Reading a nanobody interface with a PadR protein, design by design

The target is a transcription regulator PadR N-terminal domain-containing protein from Gemmatimonadota.

Target sequence, possibly one domain of the protein: MSPVRLTHATALILQALASGSRHGFQIMDVTGLASGTVYPVLRRLEREKAVASEWEDEDAAHEAGRRRRRIYGLTPSGQLLAEQARQRLAATQRVLAGGALGSMGPNGGRGG

Starting nanobody, numbered sequentially like the target: EVQLVESGGGLVQAGGSLRLSCVASGIISDNNILAWYRQPPGNERDWVATIYRDSTAYADSVKGRFTVSRDNAKNTLYLQMNSLEPEDTATYYCWDQKRQIWGQGTLVTVSS

The two are predicted to dock like this:
């Protein structure tokens, strides 16, 4: 099995799924990614068995007053990838929000 | 509306074992992605284990000690917890990905 490449887009999509997003529009809304990125990534993840999809439960769609949508979920292997993605995104967040910026203050916590 | 009810929690000594059950009021099939999460006191809810068809995955902290399984005929998800440690103390929740529902939780306390 080829390793799944954890691009930034893939990591964001995995986090959206892990956080409860389950169809393409939710994922696009949460991640800010376009359909031209989201759907190919979902298709690849499904091909690699990290994601499974099925039609939404008819009762849930009826209660929401809409047609059934394709629902995506993380398989066991997908959940492991999502844990890796969470760690990567958390590391990036620390660099952007505080680590690098904080270290550039007067005391600089570490050298560049 | 389907509900999930966890049971089997309690007080146990370190090194001991417990088996948690999660009974669904609706049908569980091999196409359901089911999971266990836990929330230690004062902390965020963490992923523990996921099962989908014949595939399972575990968080690193529980791998080798915990086993997730299910009995579709009884609409029940199980978590067998062995070699329990004080760090396993948490409220344990089951999760049904398709329906996006949580159980009410069952408290596990592991004493030294």
């Amino acid at each position: 099995m080829s390793p799944v490449r954890l691009t930034h887009a893939t990591a964001l999509i995995l986090q959206a799924l892990a956080s409860g997003s389950r169809h393409g529009f939710q994922i696009m809304d949460v991640t800010g990614l376009a359909s031209g990125t989201v759907y190919p990534v979902l298709r690849r993840l499904e091909r690699e068995k990290a994601v499974a999809s099925e039609w939404e439960d008819e009762d849930a769609a009826h209660e929401a007053g809409r047609r059934r949508r394709r629902i995506y979920g993380l398989t066991p292997s997908g959940q492991l990838l999502a844990e890796q993605a969470r760690q990567r995104l958390a590391a990036t967040q620390r660099v952007l929000a505080g680590g690098a910026l904080g270290s550039m203050g007067p005391n600089g916590g570490r050298g560049g | 509306e389907v509900q999930l009810v966890e049971s089997g929690g309690g007080l146990v000594q370190a090194g001991g074992s417990l088996r948690l059950s999660c009974v669904a009021s609706g049908i569980i099939s091999d196409n359901n992605i089911l999971a266990w999460y836990r929330q230690p006191p004062g902390n965020e809810r963490d992923w523990v284990a996921t099962i989908y068809r014949d595939s399972t995955a575990y968080a690193d902290s529980v791998k080798g000690r915990f086993t997730v399984s299910r009995d579709n005929a009884k609409n029940t998800l199980y978590l067998q917890m062995n070699s329990l440690e004080p760090e396993d103390t948490a409220t344990y929740y089951c999760w049904d990905q398709k329906r996006q529902i949580w159980g009410q939780g069952t408290l596990v306390t592991v004493s030294s």

All structures and binding outcomes described here were computed rather than measured.

The first design made the substitution K98R in the nanobody's CDR3, where lysine formed a salt bridge with target E54. It was predicted to be neutral. Arginine kept the bridge, as might be expected from the same positive charge, and the starting nanobody remained the parent sequence.

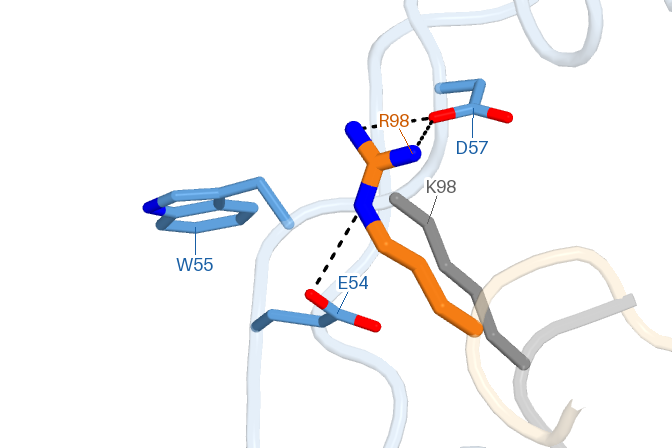
K98R near target E54, W55 and D57, with the old side chain gray, the new one orange and target residues blue. The close-ups each come from a single predicted structure, whose polar contacts are dashed; the text counts only contacts that most of the models share.

Q100G removed a CDR3 side chain that lay against target R22. The calculation favored this design, and it became the parent sequence. Glycine only grazed R22, while binder K98 gained a salt bridge to target D57. Less bulk or a more flexible backbone may have helped the loop settle.

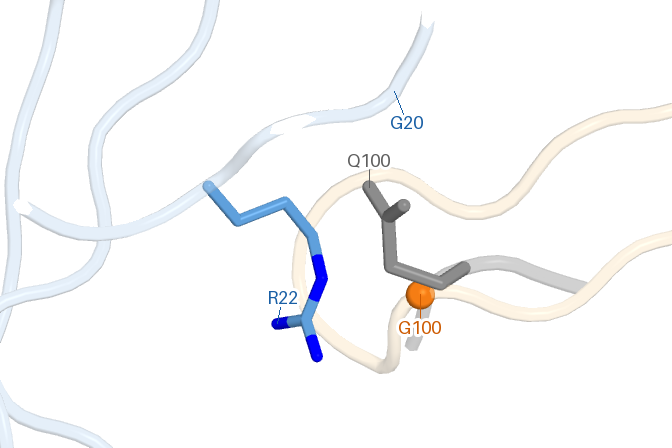
Q100G beside target G20 and R22.

Y52E replaced a CDR2 tyrosine that rested on target A52, T75 and P76. The result was a large predicted loss. Glutamate left that patch and only brushed target L80, and binder K98 lost its hold on target R22 and E54. A charged side chain is probably a poor substitute for a ring on this largely nonpolar surface.

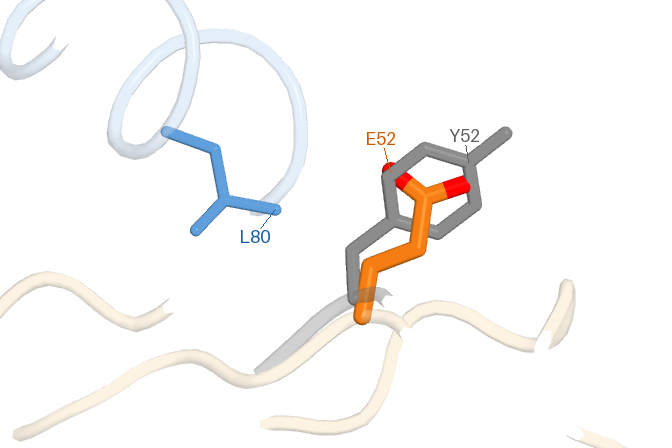
Y52E near target L80, with the old binder overlaid on the new pose.

In CDR1, N31Y changed an asparagine that had only a glancing contact with target E54. The ranking hardly moved, and the parent sequence stayed. Tyrosine found no lasting partner, which suggests a peripheral position, although binder Q97 picked up a contact with target R22.

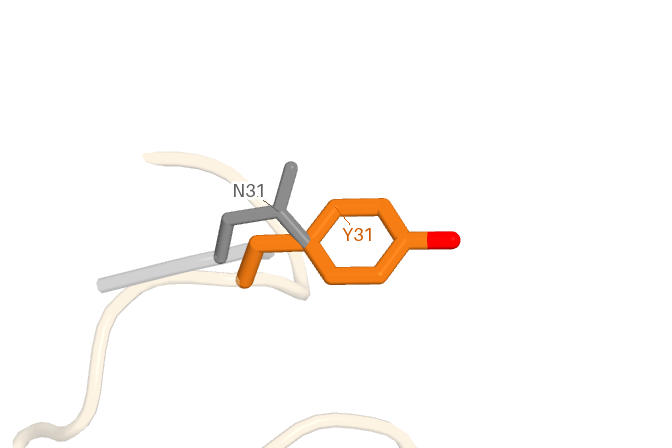
N31Y, with no target residue close enough to be drawn.

T56E+K98H paired two substitutions. T56, in CDR2, skimmed target P76, while K98 bridged to target E54 and D57 and made a backbone hydrogen bond with target R22. The pair was predicted to be neutral and was not kept. E56 stayed marginal. H98 preserved the backbone bond and hydrogen bonded to both acids, which may have compensated for the salt bridges, and binder Q97 added a backbone bond to R22.

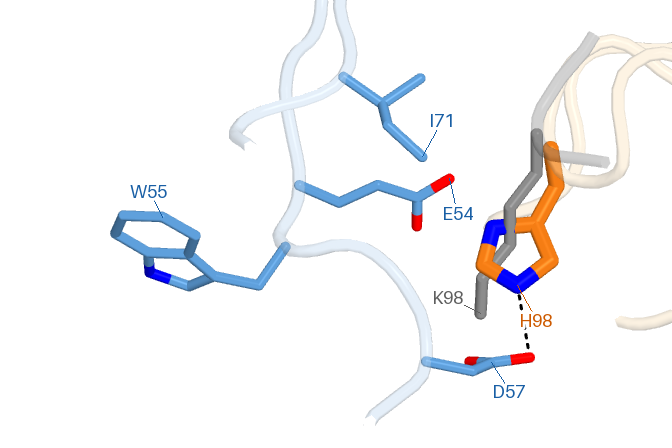
K98H among target E54, W55, D57 and I71.

T50A+R99S shortened a CDR2 threonine touching target P76 and a CDR3 arginine at the fringe of target R22. This design ranked far lower. Both new residues kept those contacts, though binder K98 lost its bridge to target D57. The contacts do little to explain so large a drop, and neither substitution was tested alone.

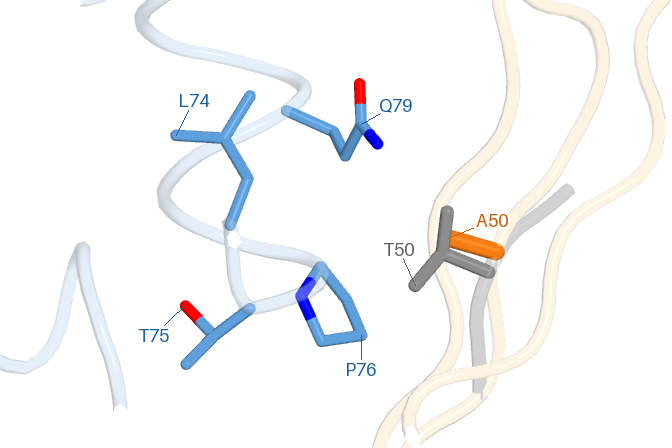
T50A near target L74, T75, P76 and Q79.

Q97N+K98R altered neighbors in CDR3. Q97 hydrogen bonded to the backbone of target Y72 and lay against target G73, and K98 engaged target R22, E54 and D57. The design was expected to be a stronger binder and became the parent sequence, with G100 retained. N97 kept the Y72 bond and now met R22, making a backbone hydrogen bond there. R98 held R22 and E54 but not the D57 bridge. Since K98R alone had been neutral in the starting sequence, the shorter amide at 97 is the likelier cause, though it was never introduced by itself.

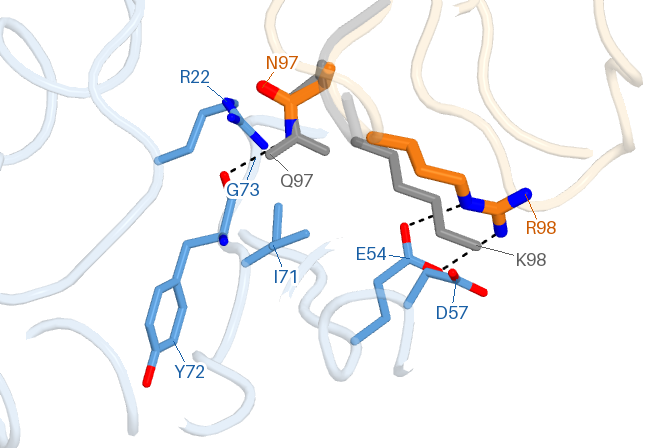
Q97N+K98R with target R22, E54, D57, I71, Y72 and G73.

Y52V+A57W changed the tyrosine covering target A52, T75 and P76, along with a CDR2 alanine nestled against target P76 and L80. The calculation strongly disfavored it. The nanobody could not be placed reliably, so no new contacts can be assigned. Losing the ring, crowding the alanine's site, or both could be responsible.

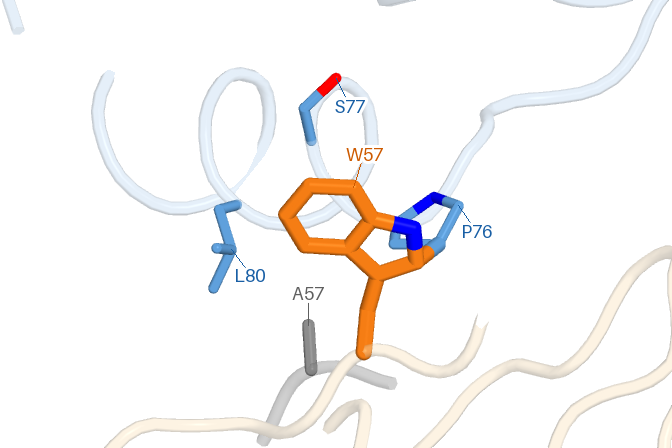
A57W near target P76, S77 and L80.

Y52W+S55E exchanged the same tyrosine and a CDR2 serine that touched target P76. There was no clear predicted gain or loss, and the parent sequence stood. Tryptophan covered target A52, T75 and P76 as tyrosine had, and E55 still reached P76. A broad aromatic face seems to matter more here than the tyrosine hydroxyl.

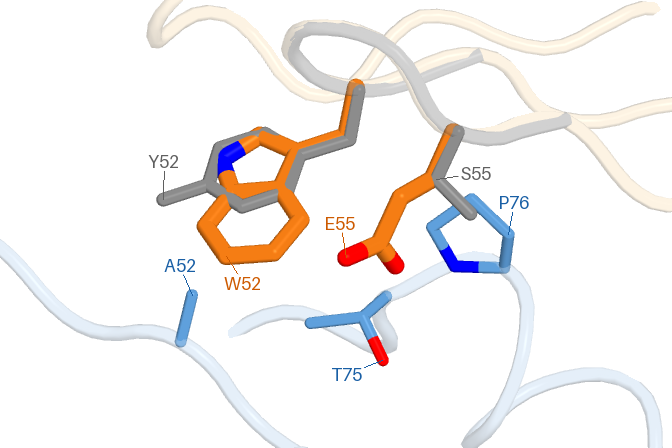
Y52W+S55E with target A52, T75 and P76.

S55L put a hydrophobic side chain in place of that serine beside target P76. It ranked about level with the parent sequence and was not adopted. Leucine kept the contact. With serine, glutamate and leucine all accommodated, this position probably asks for no particular chemistry.

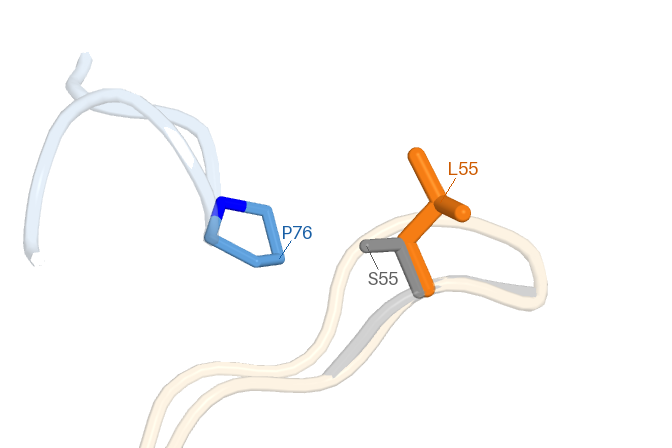
S55L next to target P76.

G100E added an acid in CDR3, where glycine came just within reach of target R22. The substitution was predicted to be deleterious. Glutamate lay along R22 and formed a salt bridge with it, but binder W95 lost contact with target G20. Glycine had now outranked both glutamine and glutamate, suggesting that room or flexibility here is worth more than a charge pair.

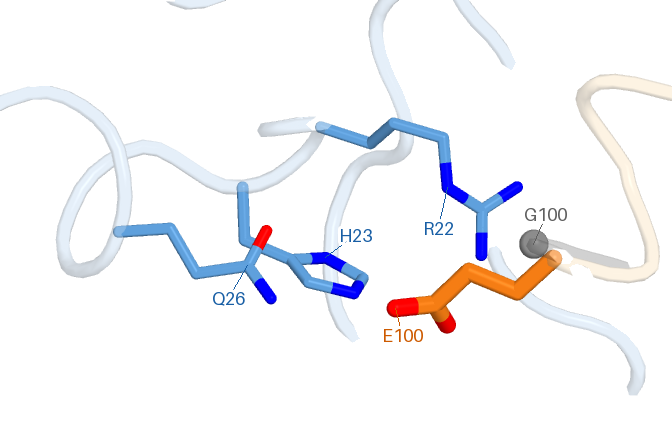
G100E near target R22, H23 and Q26.

Y52L+R98E replaced the ring over target A52, T75 and P76 and reversed the charge of the arginine that held target R22 and E54. This was expected to be a much weaker binder. The nanobody adopted a different pose, with L52 against target L80 and E98 lacking a stable partner. Repulsion from E54 is plausible, but the missing ring could also account for the result.

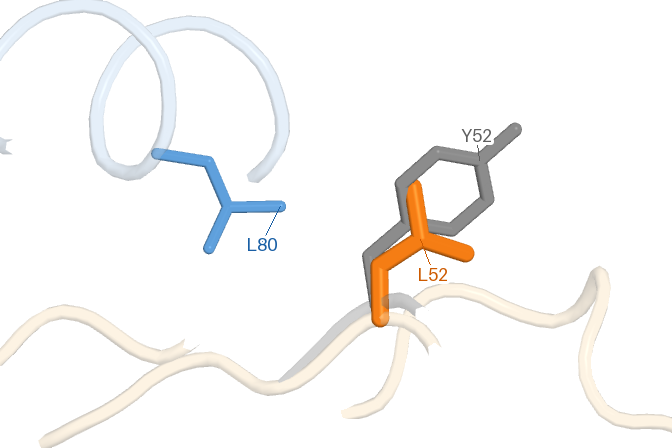
Y52L near target L80, with the old binder overlaid on the new pose.

A57R+N97Q enlarged the alanine against target P76 and L80 and restored glutamine where asparagine linked target R22 and Y72. The design ranked lower. R57 touched P76 but not L80, and Q97 kept the Y72 bond while trading R22 for target G73. Either lost contact may have contributed.

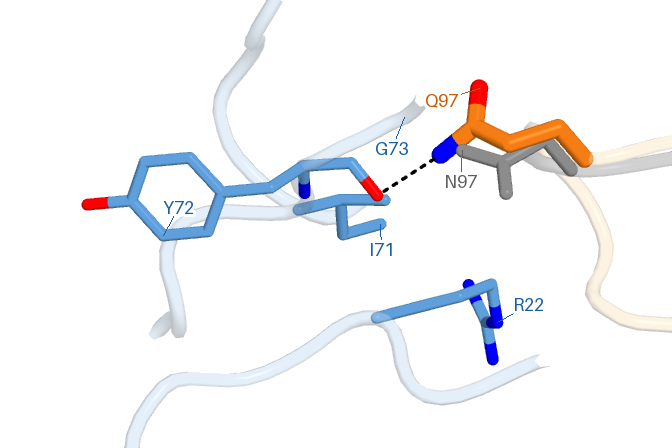
N97Q with target R22, I71, Y72 and G73.

I33H changed a CDR1 isoleucine that sat against target G73 and L74. The calculation disfavored it. Histidine touched target A52 and G73 and even hydrogen bonded to the backbone of L74. That bond apparently did not repay the cost of putting a polar ring where an aliphatic side chain had fitted.

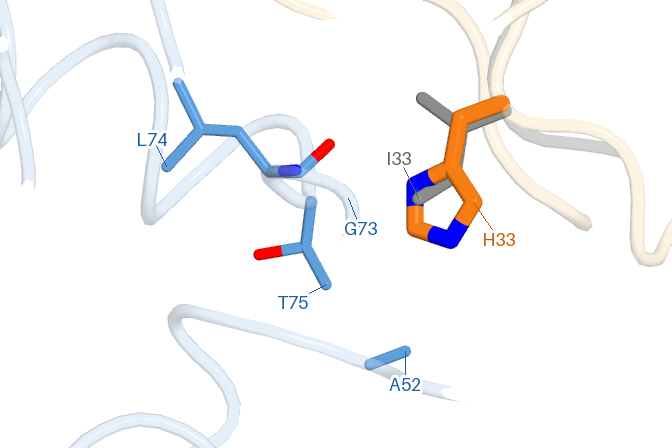
I33H with target A52, G73, L74 and T75.

N97D swapped amide for carboxylate at the residue hydrogen bonded to target R22 and the backbone of target Y72. A large predicted loss followed. The pose changed, leaving aspartate with only a faint contact to target P76. Aspartate is nearly the same shape as asparagine but has no side-chain hydrogen bond donor, so the Y72 bond may depend on the amide donating to a backbone carbonyl.

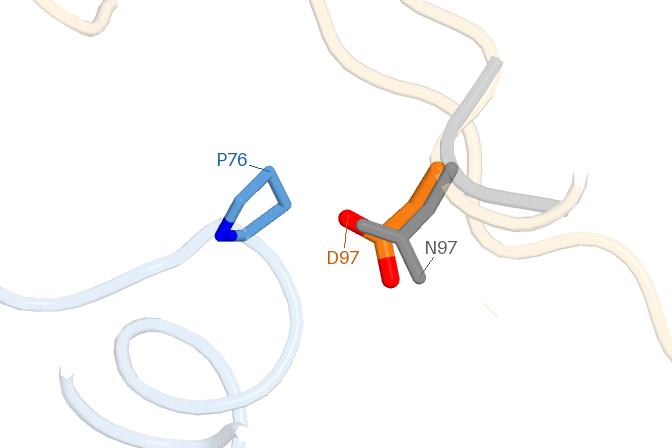
N97D near target P76, with the old binder overlaid on the new pose.

I33L+R98F altered the isoleucine against target G73 and L74 and the arginine engaging target R22 and E54. Together they were predicted to be neutral, leaving the parent sequence unchanged. L33 kept both contacts, and F98 spread over target A52, S53, E54 and I71. Binder W95 lost target G20, and binder N97 no longer leaned on R22. The ring's packing may have offset these losses and the missing salt bridge.

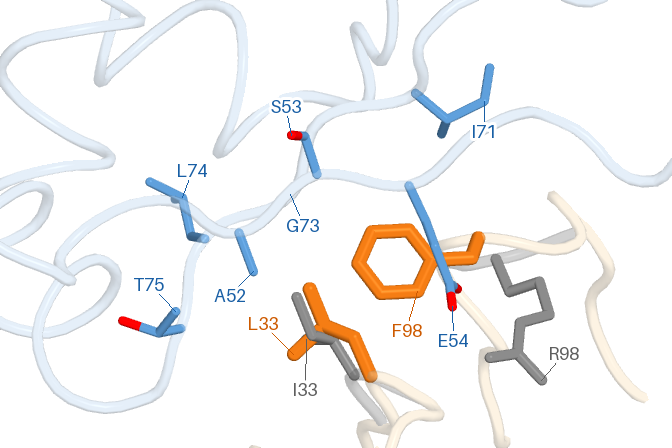
I33L+R98F with target A52, S53, E54, I71, G73, L74 and T75.

N31M+A57P changed the asparagine at the edge of target E54 and the alanine against target P76 and L80. The design was expected to be a weaker binder. M31 made no persistent contact. P57 kept both of its partners, but binder T50 lost P76 and binder Y52 lost target A52. Proline may have distorted CDR2, although it was not tested alone.

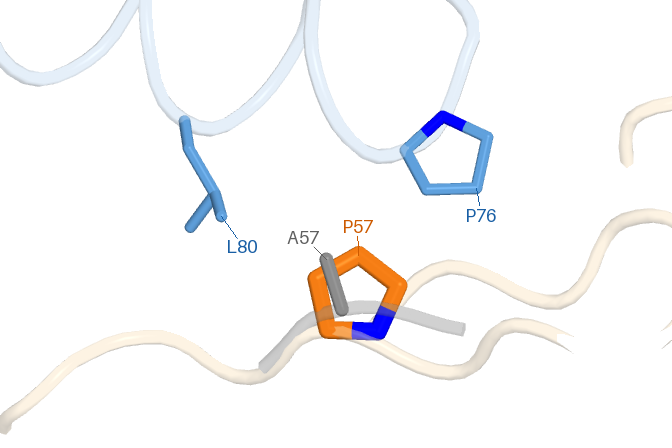
A57P beside target P76 and L80.

A57I+N97Q placed a branched side chain at the alanine's site by target P76 and L80 and lengthened the amide linking target R22 and Y72. It ranked far below the parent sequence. I57 kept both contacts, but the binder's framework residue W47 lost L80, and Q97 again gave up R22 for target G73. The drop was larger than with A57R+N97Q, so isoleucine seems the poorer fit at 57, perhaps because it crowds W47.

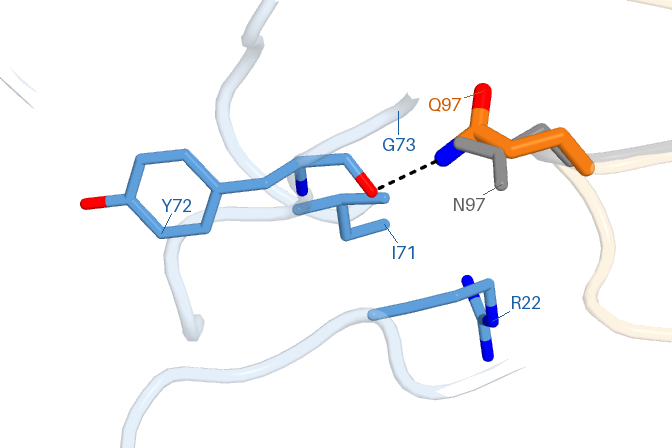
N97Q among target R22, I71, Y72 and G73.

Y52P+T56N replaced the tyrosine on target A52, T75 and P76 and the threonine that skimmed P76. The pair was predicted to be strongly deleterious. P52 retained only P76, and N56 had no steady partner. Binder I33 lost target L74 and binder S55 lost P76, although framework Y37 gained a hydrogen bond to target Q79. Loss of the aromatic ring is again the likeliest explanation.

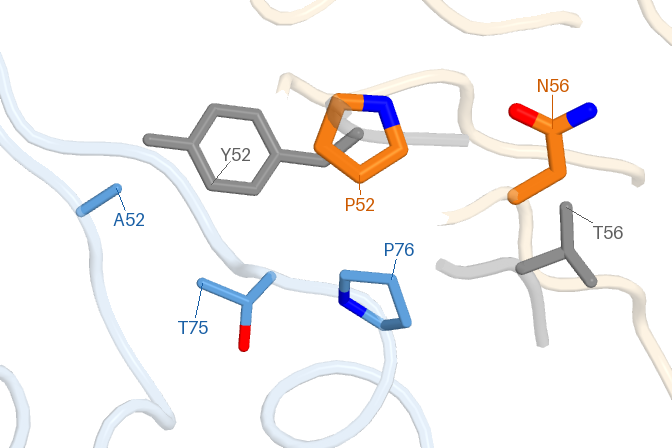
Y52P+T56N with target A52, T75 and P76.

The best design overall carried Q97N+K98R+Q100G. It ranked far higher than the starting nanobody, and its interface was modelled with confidence.

Final sequence: EVQLVESGGGLVQAGGSLRLSCVASGIISDNNILAWYRQPPGNERDWVATIYRDSTAYADSVKGRFTVSRDNAKNTLYLQMNSLEPEDTATYYCWDNRRGIWGQGTLVTVSS

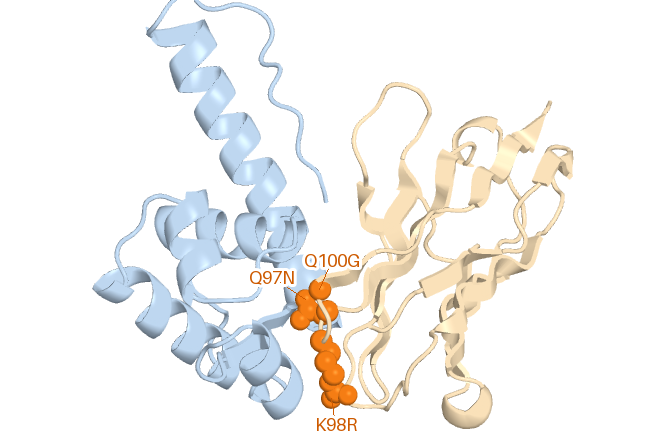
The final complex, with the target pale blue, the binder pale orange and side chains that differ from the start as orange spheres.

Against this target, the predictions favor a binder that covers the patch around target P76 while CDR3 engages target R22, Y72 and E54. On the binder, they favor an aromatic residue at 52, either tyrosine or tryptophan, and an aliphatic one at 33, either isoleucine or leucine. In CDR3 they favor asparagine at 97, bonded to the Y72 backbone, and glycine at 100. Position 98 accepted lysine and arginine, and also histidine or phenylalanine in paired designs, so its salt bridge appears replaceable. Binder positions 31, 55 and 56 look more permissive.

Binder A57 is best left small and T50 and R99 left alone, though that evidence comes only from paired substitutions. Binder W47, against target Q79 and L80, and W95, against target G20 and R22, also support the interface but were never varied. The predictions argue against a nonaromatic residue at binder position 52, histidine at 33, and acids at 97, 100 and possibly 98, even where the change offers a new hydrogen bond or salt bridge.